A nanobody against a Thermofilaceae FeoA-like protein

A phenylalanine on a helix stands out at this site on the ferrous iron transporter FeoA-like domain-containing protein from Thermofilaceae, with arginines and an asparagine-bearing loop nearby. All structures and outcomes here are computed, not measured.

Target: MALSNRIPLLFAKPGSRVKVISFEGGRGSMRRLFELGVVPGEELRVVFNNAGPIVVERSGTRIAIGRGLAARIIVEVIE

Starting nanobody: QVQLQESGGGLVQAGGSLKLSCTASGLTMSDYLMGWFRQIARKKREFVASILDSGGGTNYLDSVKGRFIISRDDAKNTLYLQMNSLKPEDTAVYYCAAASLSDESSGGQRREYWGQGTQVTVSS

The two are predicted to dock like this:
Amino acid sequence: MALSNRIPLLFAKPGSRVKVISFEGGRGSMRRLFELGVVPGEELRVVFNNAGPIVVERSGTRIAIGRGLAARIIVEVIE
Amino acid sequence: QVQLQESGGGLVQAGGSLKLSCTASGLTMSDYLMGWFRQIARKKREFVASILDSGGGTNYLDSVKGRFIISRDDAKNTLYLQMNSLKPEDTAVYYCAAASLSDESSGGQRREYWGQGTQVTVSS
């Protein structure tokens, strides 16, 4: 039985699939994430995490997430 | 030049404790998400813990939650990992990591830095 591994999105490797677990931040940041569909339960694929904002793919759409915000998004690495 | 240097590793009996330190030079730790990873022999490096700032924002691998405590002292540019109730399965090389909180990728800075690692061996 594999243990759940929850990490800040900022540490996720490119190519990995992750599920959003929670967010630690203010209401403005939460509203922005909600409008982008980056909410608990949502699955994302990390496309780019090399320099600058983190690029993820949600349901075929690419979303850029600032690194400060990505540090506060907790995800579970699926694969 | 950026350098992360771990210390405090060693051999300890199961049930024992160790405290790891990671001293950063060439960066201001408060600009970084700091964390610990470990590499168990013949496995991929896995996340252990992270801390967003000195006021909290901590996250832990489920199997170490309640046993390990991450902390940071930004004035000393030092990250810590207090490891209690150690088990043989905690045996690994432990790495300090720093991930930039800045979206700018201007000259010389990388998205993350890693230490050389410190060996922790827990005997049964």
């Amino acid at each position: 039985m594999a243990l759940s591994n929850r990490i800040p999105l900022l540490f996720a490797k490119p190519g990995s699939r992750v599920k959003v677990i929670s967010f630690e931040g203010g209401r403005g940041s939460m509203r922005r994430l909600f409008e982008l569909g980056v909410v608990p339960g949502e699955e994302l694929r990390v496309v780019f995490n090399n320099a600058g904002p983190i690029v993820v793919e949600r349901s075929g759409t690419r979303i850029a997430i600032g690194r400060g915000l990505a540090a506060r998004i907790i995800v579970e690495v699926i694969e | 030049q950026v350098q992360l240097q771990e210390s405090g590793g060693g051999l300890v009996q199961a049930g024992g404790s160790l405290k790891l330190s990671c001293t950063a030079s060439g960066l201001t730790m408060s600009d970084y998400l700091m964390g610990w990873f470990r590499q168990i022999a013949r496995k991929k490096r896995e996340f252990v813990a992270s801390i967003l700032d000195s006021g909290g924002g901590t996250n832990y691998l489920d199997s170490v939650k309640g046993r390990f405590i991450i902390s940071r002292d930004d004035a000393k540019n030092t990250l810590y990992l207090q490891m209690n109730s150690l088990k043989p399965e905690d045996t690994a090389v432990y790495y300090c990591a720093a991930a930039s909180l800045s979206d700018e990728s201007s000259g010389g800075q990388r998205r993350e830095y890693w230490g050389q690692g410190t060996q922790v061996t827990v005997s049964s």

Numbering is sequential along each chain. Initially, binder L33, F37, A97 and A99 surround target F11, while CDR3 hydrogen-bonds to target R67. Each round makes swaps in the reference, the best design so far.

Would adopting E112I improve predicted binding? Yes, an improvement. Binder E112 in CDR3 only grazes target F11, whereas isoleucine rests against it, probably a better partner for the nonpolar ring than a carboxylate. Binder F47 also reaches F11, and R111 hydrogen-bonds to the target backbone at F11 and A12. This becomes the reference.

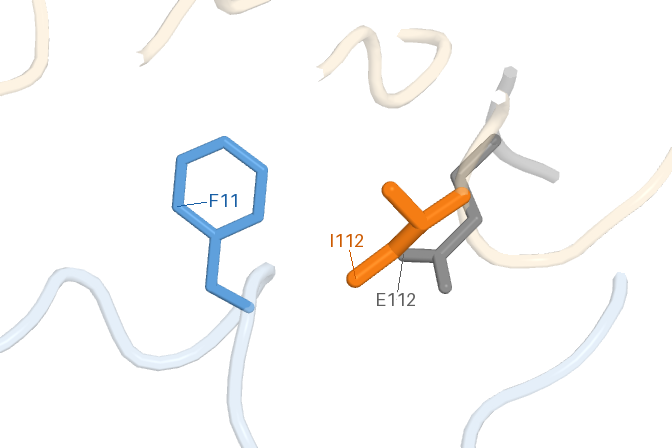
E112I beside target F11, with the old side chain gray, the new one orange and target residues blue. Only one of the repeated predictions is pictured each time, with dashes for its possible hydrogen bonds; some don't hold up in repeat predictions, and the text doesn't count them.

If the reference acquires M34L and R111Q, which way does predicted binding move? Downward, most likely. CDR1 position 34 skims target F11 either way. Binder Q111 gives up the bonds to target F11 and A12 for contact with N50, A51 and R67, and binder L101 loses its backbone bond to target G68. Neither swap can be blamed separately.

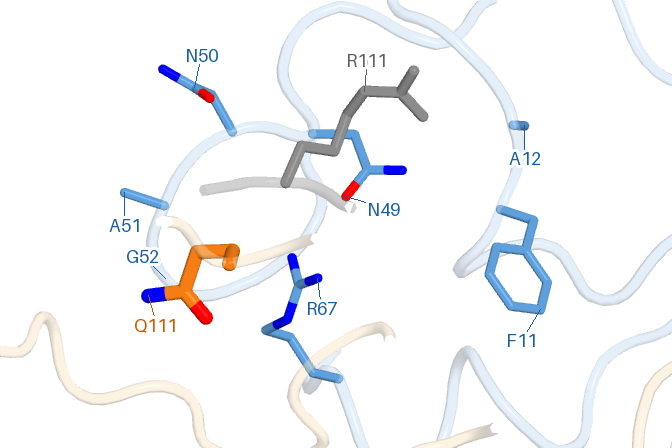
R111Q with target F11, A12, N50, A51 and R67.

Do D53S and R111S damage predicted binding? They don't; it is stable. CDR2 position 53 makes no lasting contact in either form. Binder S111 loses the bonds to target F11 and A12 but hydrogen-bonds to N49, N50 and R67, which may compensate. The reference stays.

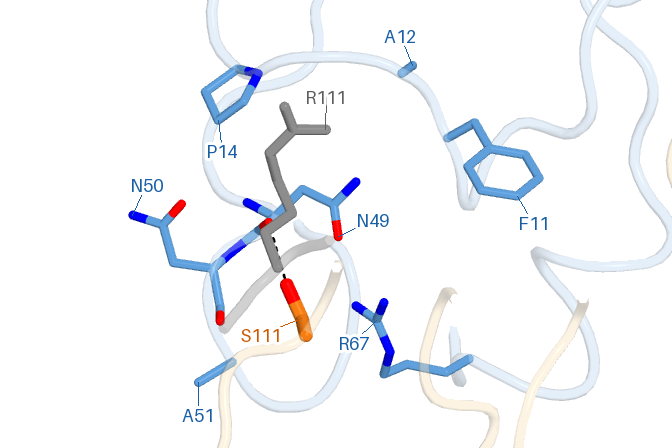
R111S with target F11, A12, N49, N50 and R67.

Is the L52P and R110Y variant predicted to enhance affinity, reduce it or be neutral? To reduce it. Proline in CDR2 keeps leucine's contact with target R72, and tyrosine in CDR3 lies against target N50, A51 and R67, where arginine only brushed N50. Binder D53 gains a salt bridge to R72, but R111 loses its bonds to target F11 and A12, perhaps the greater cost.

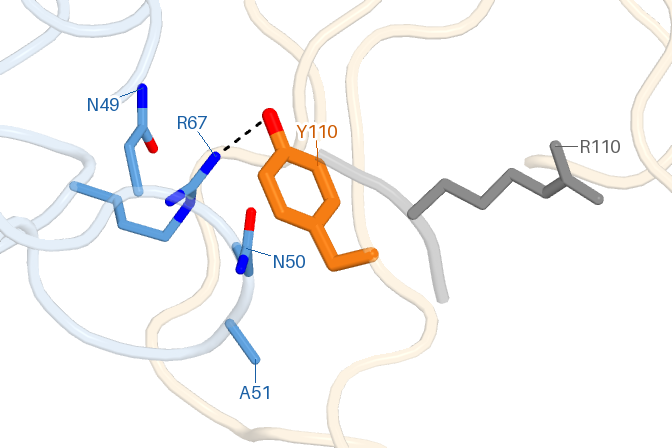
R110Y with target N49, N50, A51 and R67.

Would taking L33I and I112W improve the model's binding? No, a large setback. CDR1's L33 touches target P8, L10, F11 and A71, and binder I112 touches F11, but the variant cannot be placed reliably. Altered branching or tryptophan's bulk might crowd this patch.

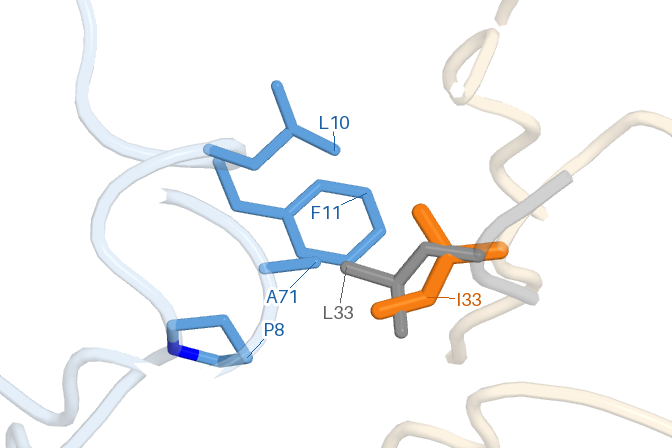
L33I with target P8, L10, F11 and A71.

With L33N and L101F, where is binding expected to go? Sharply downward, most likely. No trustworthy complex emerges. Asparagine would bring a polar amide into binder L33's nonpolar patch, and phenylalanine adds bulk where CDR3's backbone bonds to target G68. Either could be responsible.

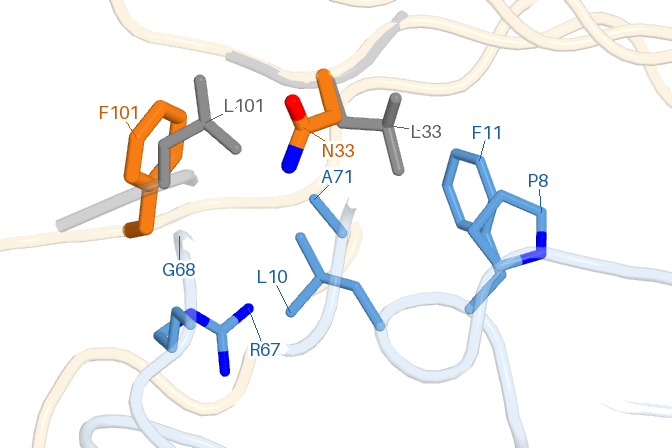
L33N and L101F laid onto the earlier pose, with target L10, F11, G68 and A71.

Do L52E and A99F harm modelled binding? They do; it suffers badly. The nanobody docks differently: its E52 leaves target R72 for a salt bridge with R31, and its F99 meets target F23, M30 and F34 instead of L10 and F11. Plausibly, a ring cannot fit where CDR3's alanine sat.

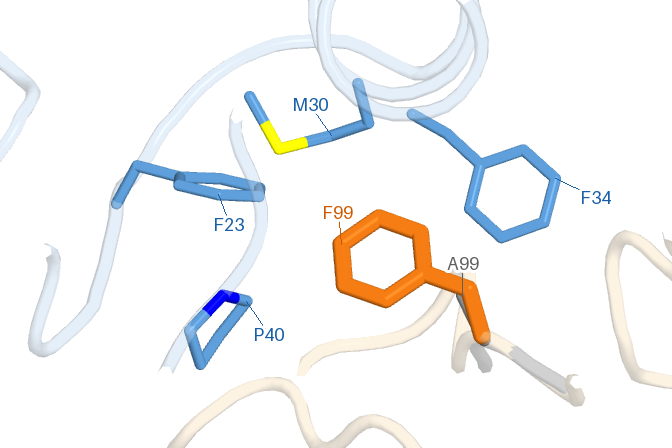
A99F with target F23, M30 and F34, the old binder laid onto the new pose.

How does T58K rate for predicted affinity? Neutral. This CDR2 threonine has no regular partner, and lysine only brushes target E24, apparently too lightly for the opposite charges to matter. The swap is dropped.

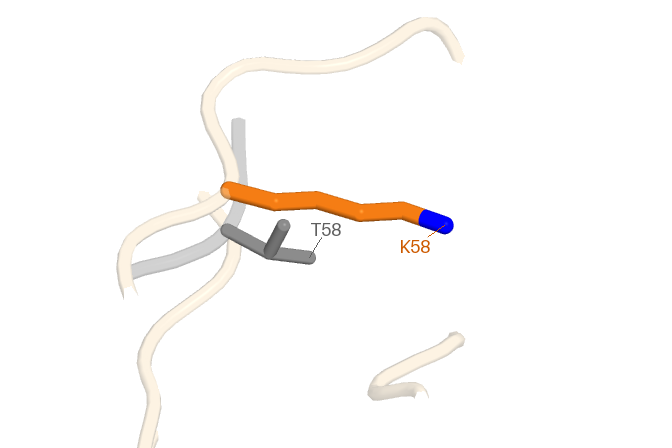
T58K, with no target residue close enough to draw.

Would switching to R110Y and R111K improve predicted binding? No, a setback. Binder Y110 gains a backbone bond to target N50 and touches A51, but K111 merely grazes N50, losing the bonds to F11 and A12. Keeping the positive charge seems insufficient, although the tyrosine may share the blame.

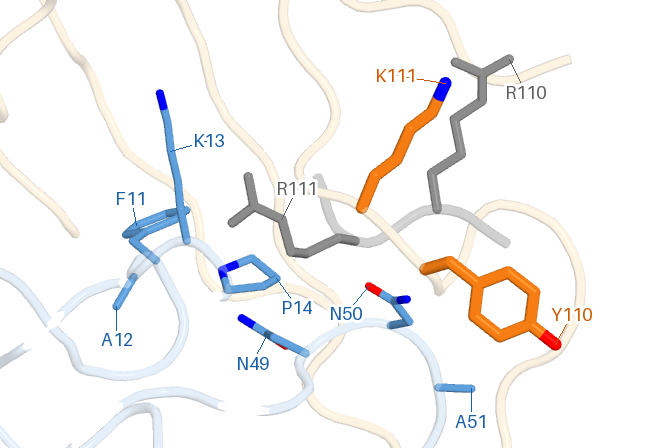
R110Y and R111K with target F11, A12, N50 and A51.

Given G35F and S100V, which direction does computed binding take? Steeply downward, most likely. Binder G35 in CDR1 sits just within reach of target F11, and S100 in CDR3 bonds through its backbone to target R67. The variant has no dependable placement, perhaps because one or both side chains are too large.

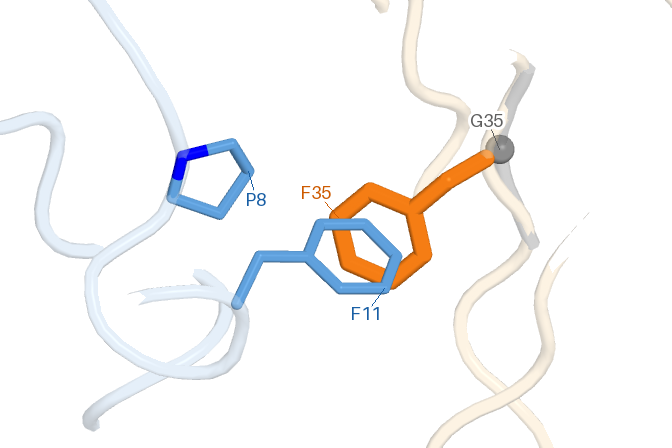
G35F laid onto the earlier pose, with target P8 and F11.

Are G107P and R111S predicted to damage binding? No; it holds steady. CDR3 position 107 stays off the target, and binder S111 again trades the bonds to target F11 and A12 for bonds to N49, N50 and R67. Arginine appears replaceable here, but the reference is unchanged.

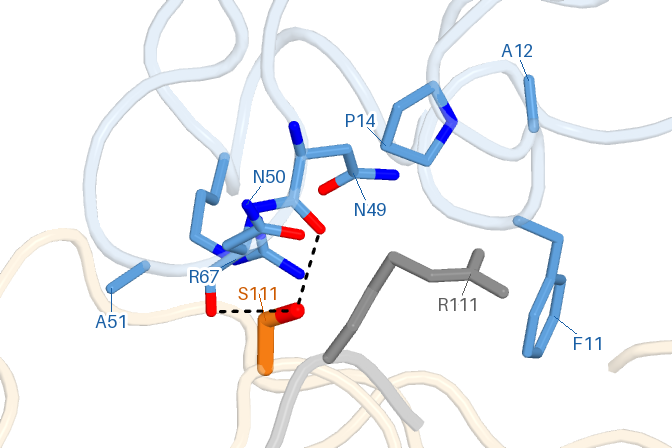
R111S with target F11, A12, N49, N50 and R67.

Is S54D expected to raise affinity, lower it or be neutral? Neutral. Neither serine nor aspartate at this CDR2 position holds a target contact, which probably explains the indifference. The swap is set aside.

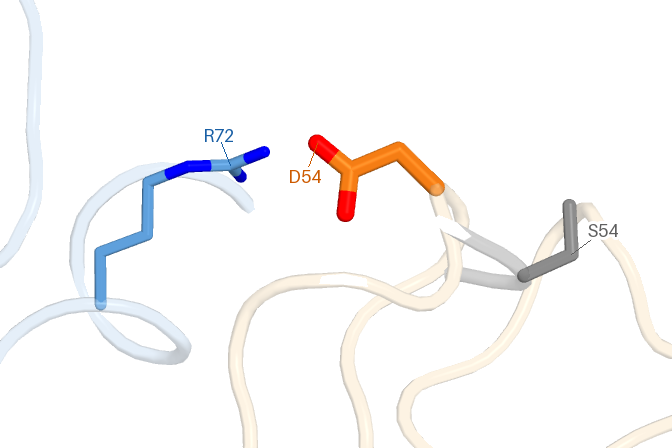
S54D with target R72, the old binder laid onto the new pose.

Would G35V together with S54D improve predicted binding? Yes, an improvement. Binder V35 presses against target F11, which glycine hardly reached, and D54 forms a salt bridge with target R72. The pose shifts: binder L33 and F47 leave F11, while framework F37 and K44 reach target L3. Since S54D alone was neutral, valine's nonpolar filling probably drives the gain, though the bridge may help. Both swaps enter the reference.

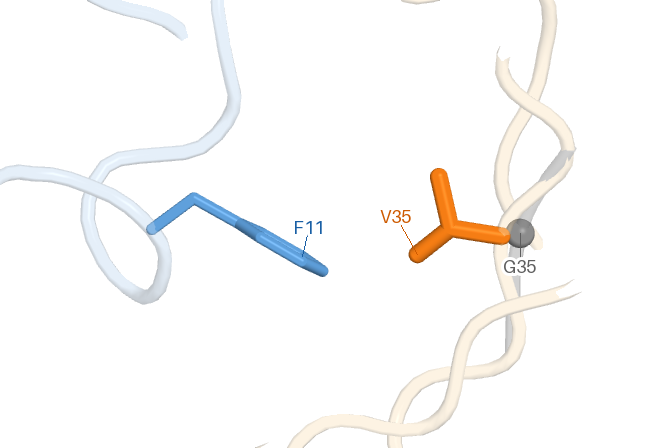
G35V with target F11, the old binder laid onto the new pose.

If the reference gains S102W and R111T, how does predicted binding move? Far downward, most likely. CDR3's W102 leans on target R67, which serine only skimmed, but binder T111 lacks arginine's hold on target N49, N50 and R67. The pose shifts, costing binder S100 its bond to R67 and D103 its contact with target P53 and G66. Tryptophan may be displacing the loop, though its effect is not isolated.

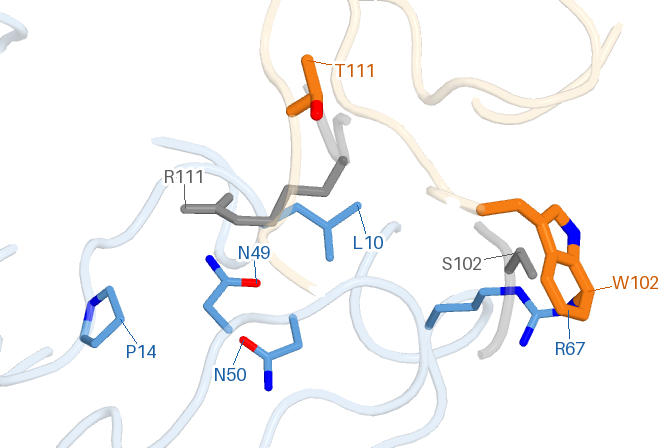
S102W and R111T with target N49, N50 and R67.

Do G57T and R111Q hurt modelled binding? They don't; it improves. CDR2's G57 only grazes target R72, while threonine settles against E24. In the reference, binder R111 lies close to the like charge of target R67; neutral glutamine hydrogen-bonds to R67 instead and touches N50 and A51. Binder D54's salt bridge disappears. R111Q featured in an earlier setback, so any benefit may depend on the shifted pose, or the gain may come from threonine. Both swaps are carried forward.

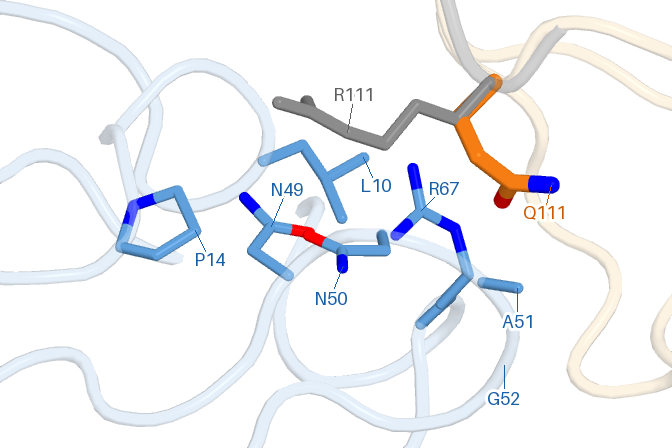
R111Q with target N49, N50, A51 and R67.

Does the L33I and S100T variant count as enhancing, reducing or neutral for predicted affinity? Strongly reducing. Binder I33 loosens leucine's contact with target L10 and A71, while T100 keeps the backbone bond to target R67 and adds contact there. Framework F37 and K44 lose target L3. Branching next to the backbone may fit poorly at either position.

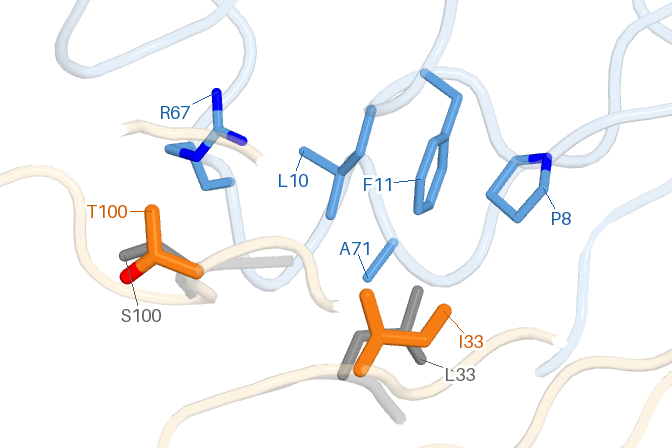
L33I and S100T with target L10, F11, R67 and A71.

The best design overall carries G35V, S54D, G57T, R111Q and I at position 112 from E112I. Its predicted binding is far better than the start's, with a confidently modelled interface.

Final nanobody: QVQLQESGGGLVQAGGSLKLSCTASGLTMSDYLMVWFRQIARKKREFVASILDDGGTTNYLDSVKGRFIISRDDAKNTLYLQMNSLKPEDTAVYYCAAASLSDESSGGQRQIYWGQGTQVTVSS

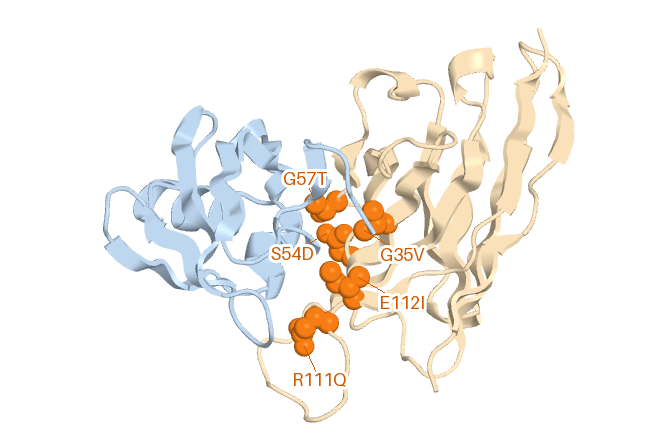
The final complex, target pale blue and binder pale orange, with side chains that differ from the start as orange spheres.

The predictions favor a close nonpolar fit around target F11: valine at binder position 35, isoleucine at 112 and alanines at 97 and 99, alongside framework F37 and W114. Binder L33 covers target L10 and A71, F47 meets P8 and I74, and K44 and R45 hold the target's N-terminus.

Around target R67, they favor keeping binder S100 and D103, which hydrogen-bond there, with a polar partner at 111: glutamine in the final pose, though arginine and serine served equally in an earlier one. At the edge, binder L52 meets target R72 and T57 meets E24, while changing charge at 53, 54 or 58 shows no clear benefit by itself.

They argue against replacing binder L33 or S100, and against aromatic rings at 35, 99, 101, 102, 110 or 112. All those swaps came in pairs, so each warning is an inference rather than an isolated effect.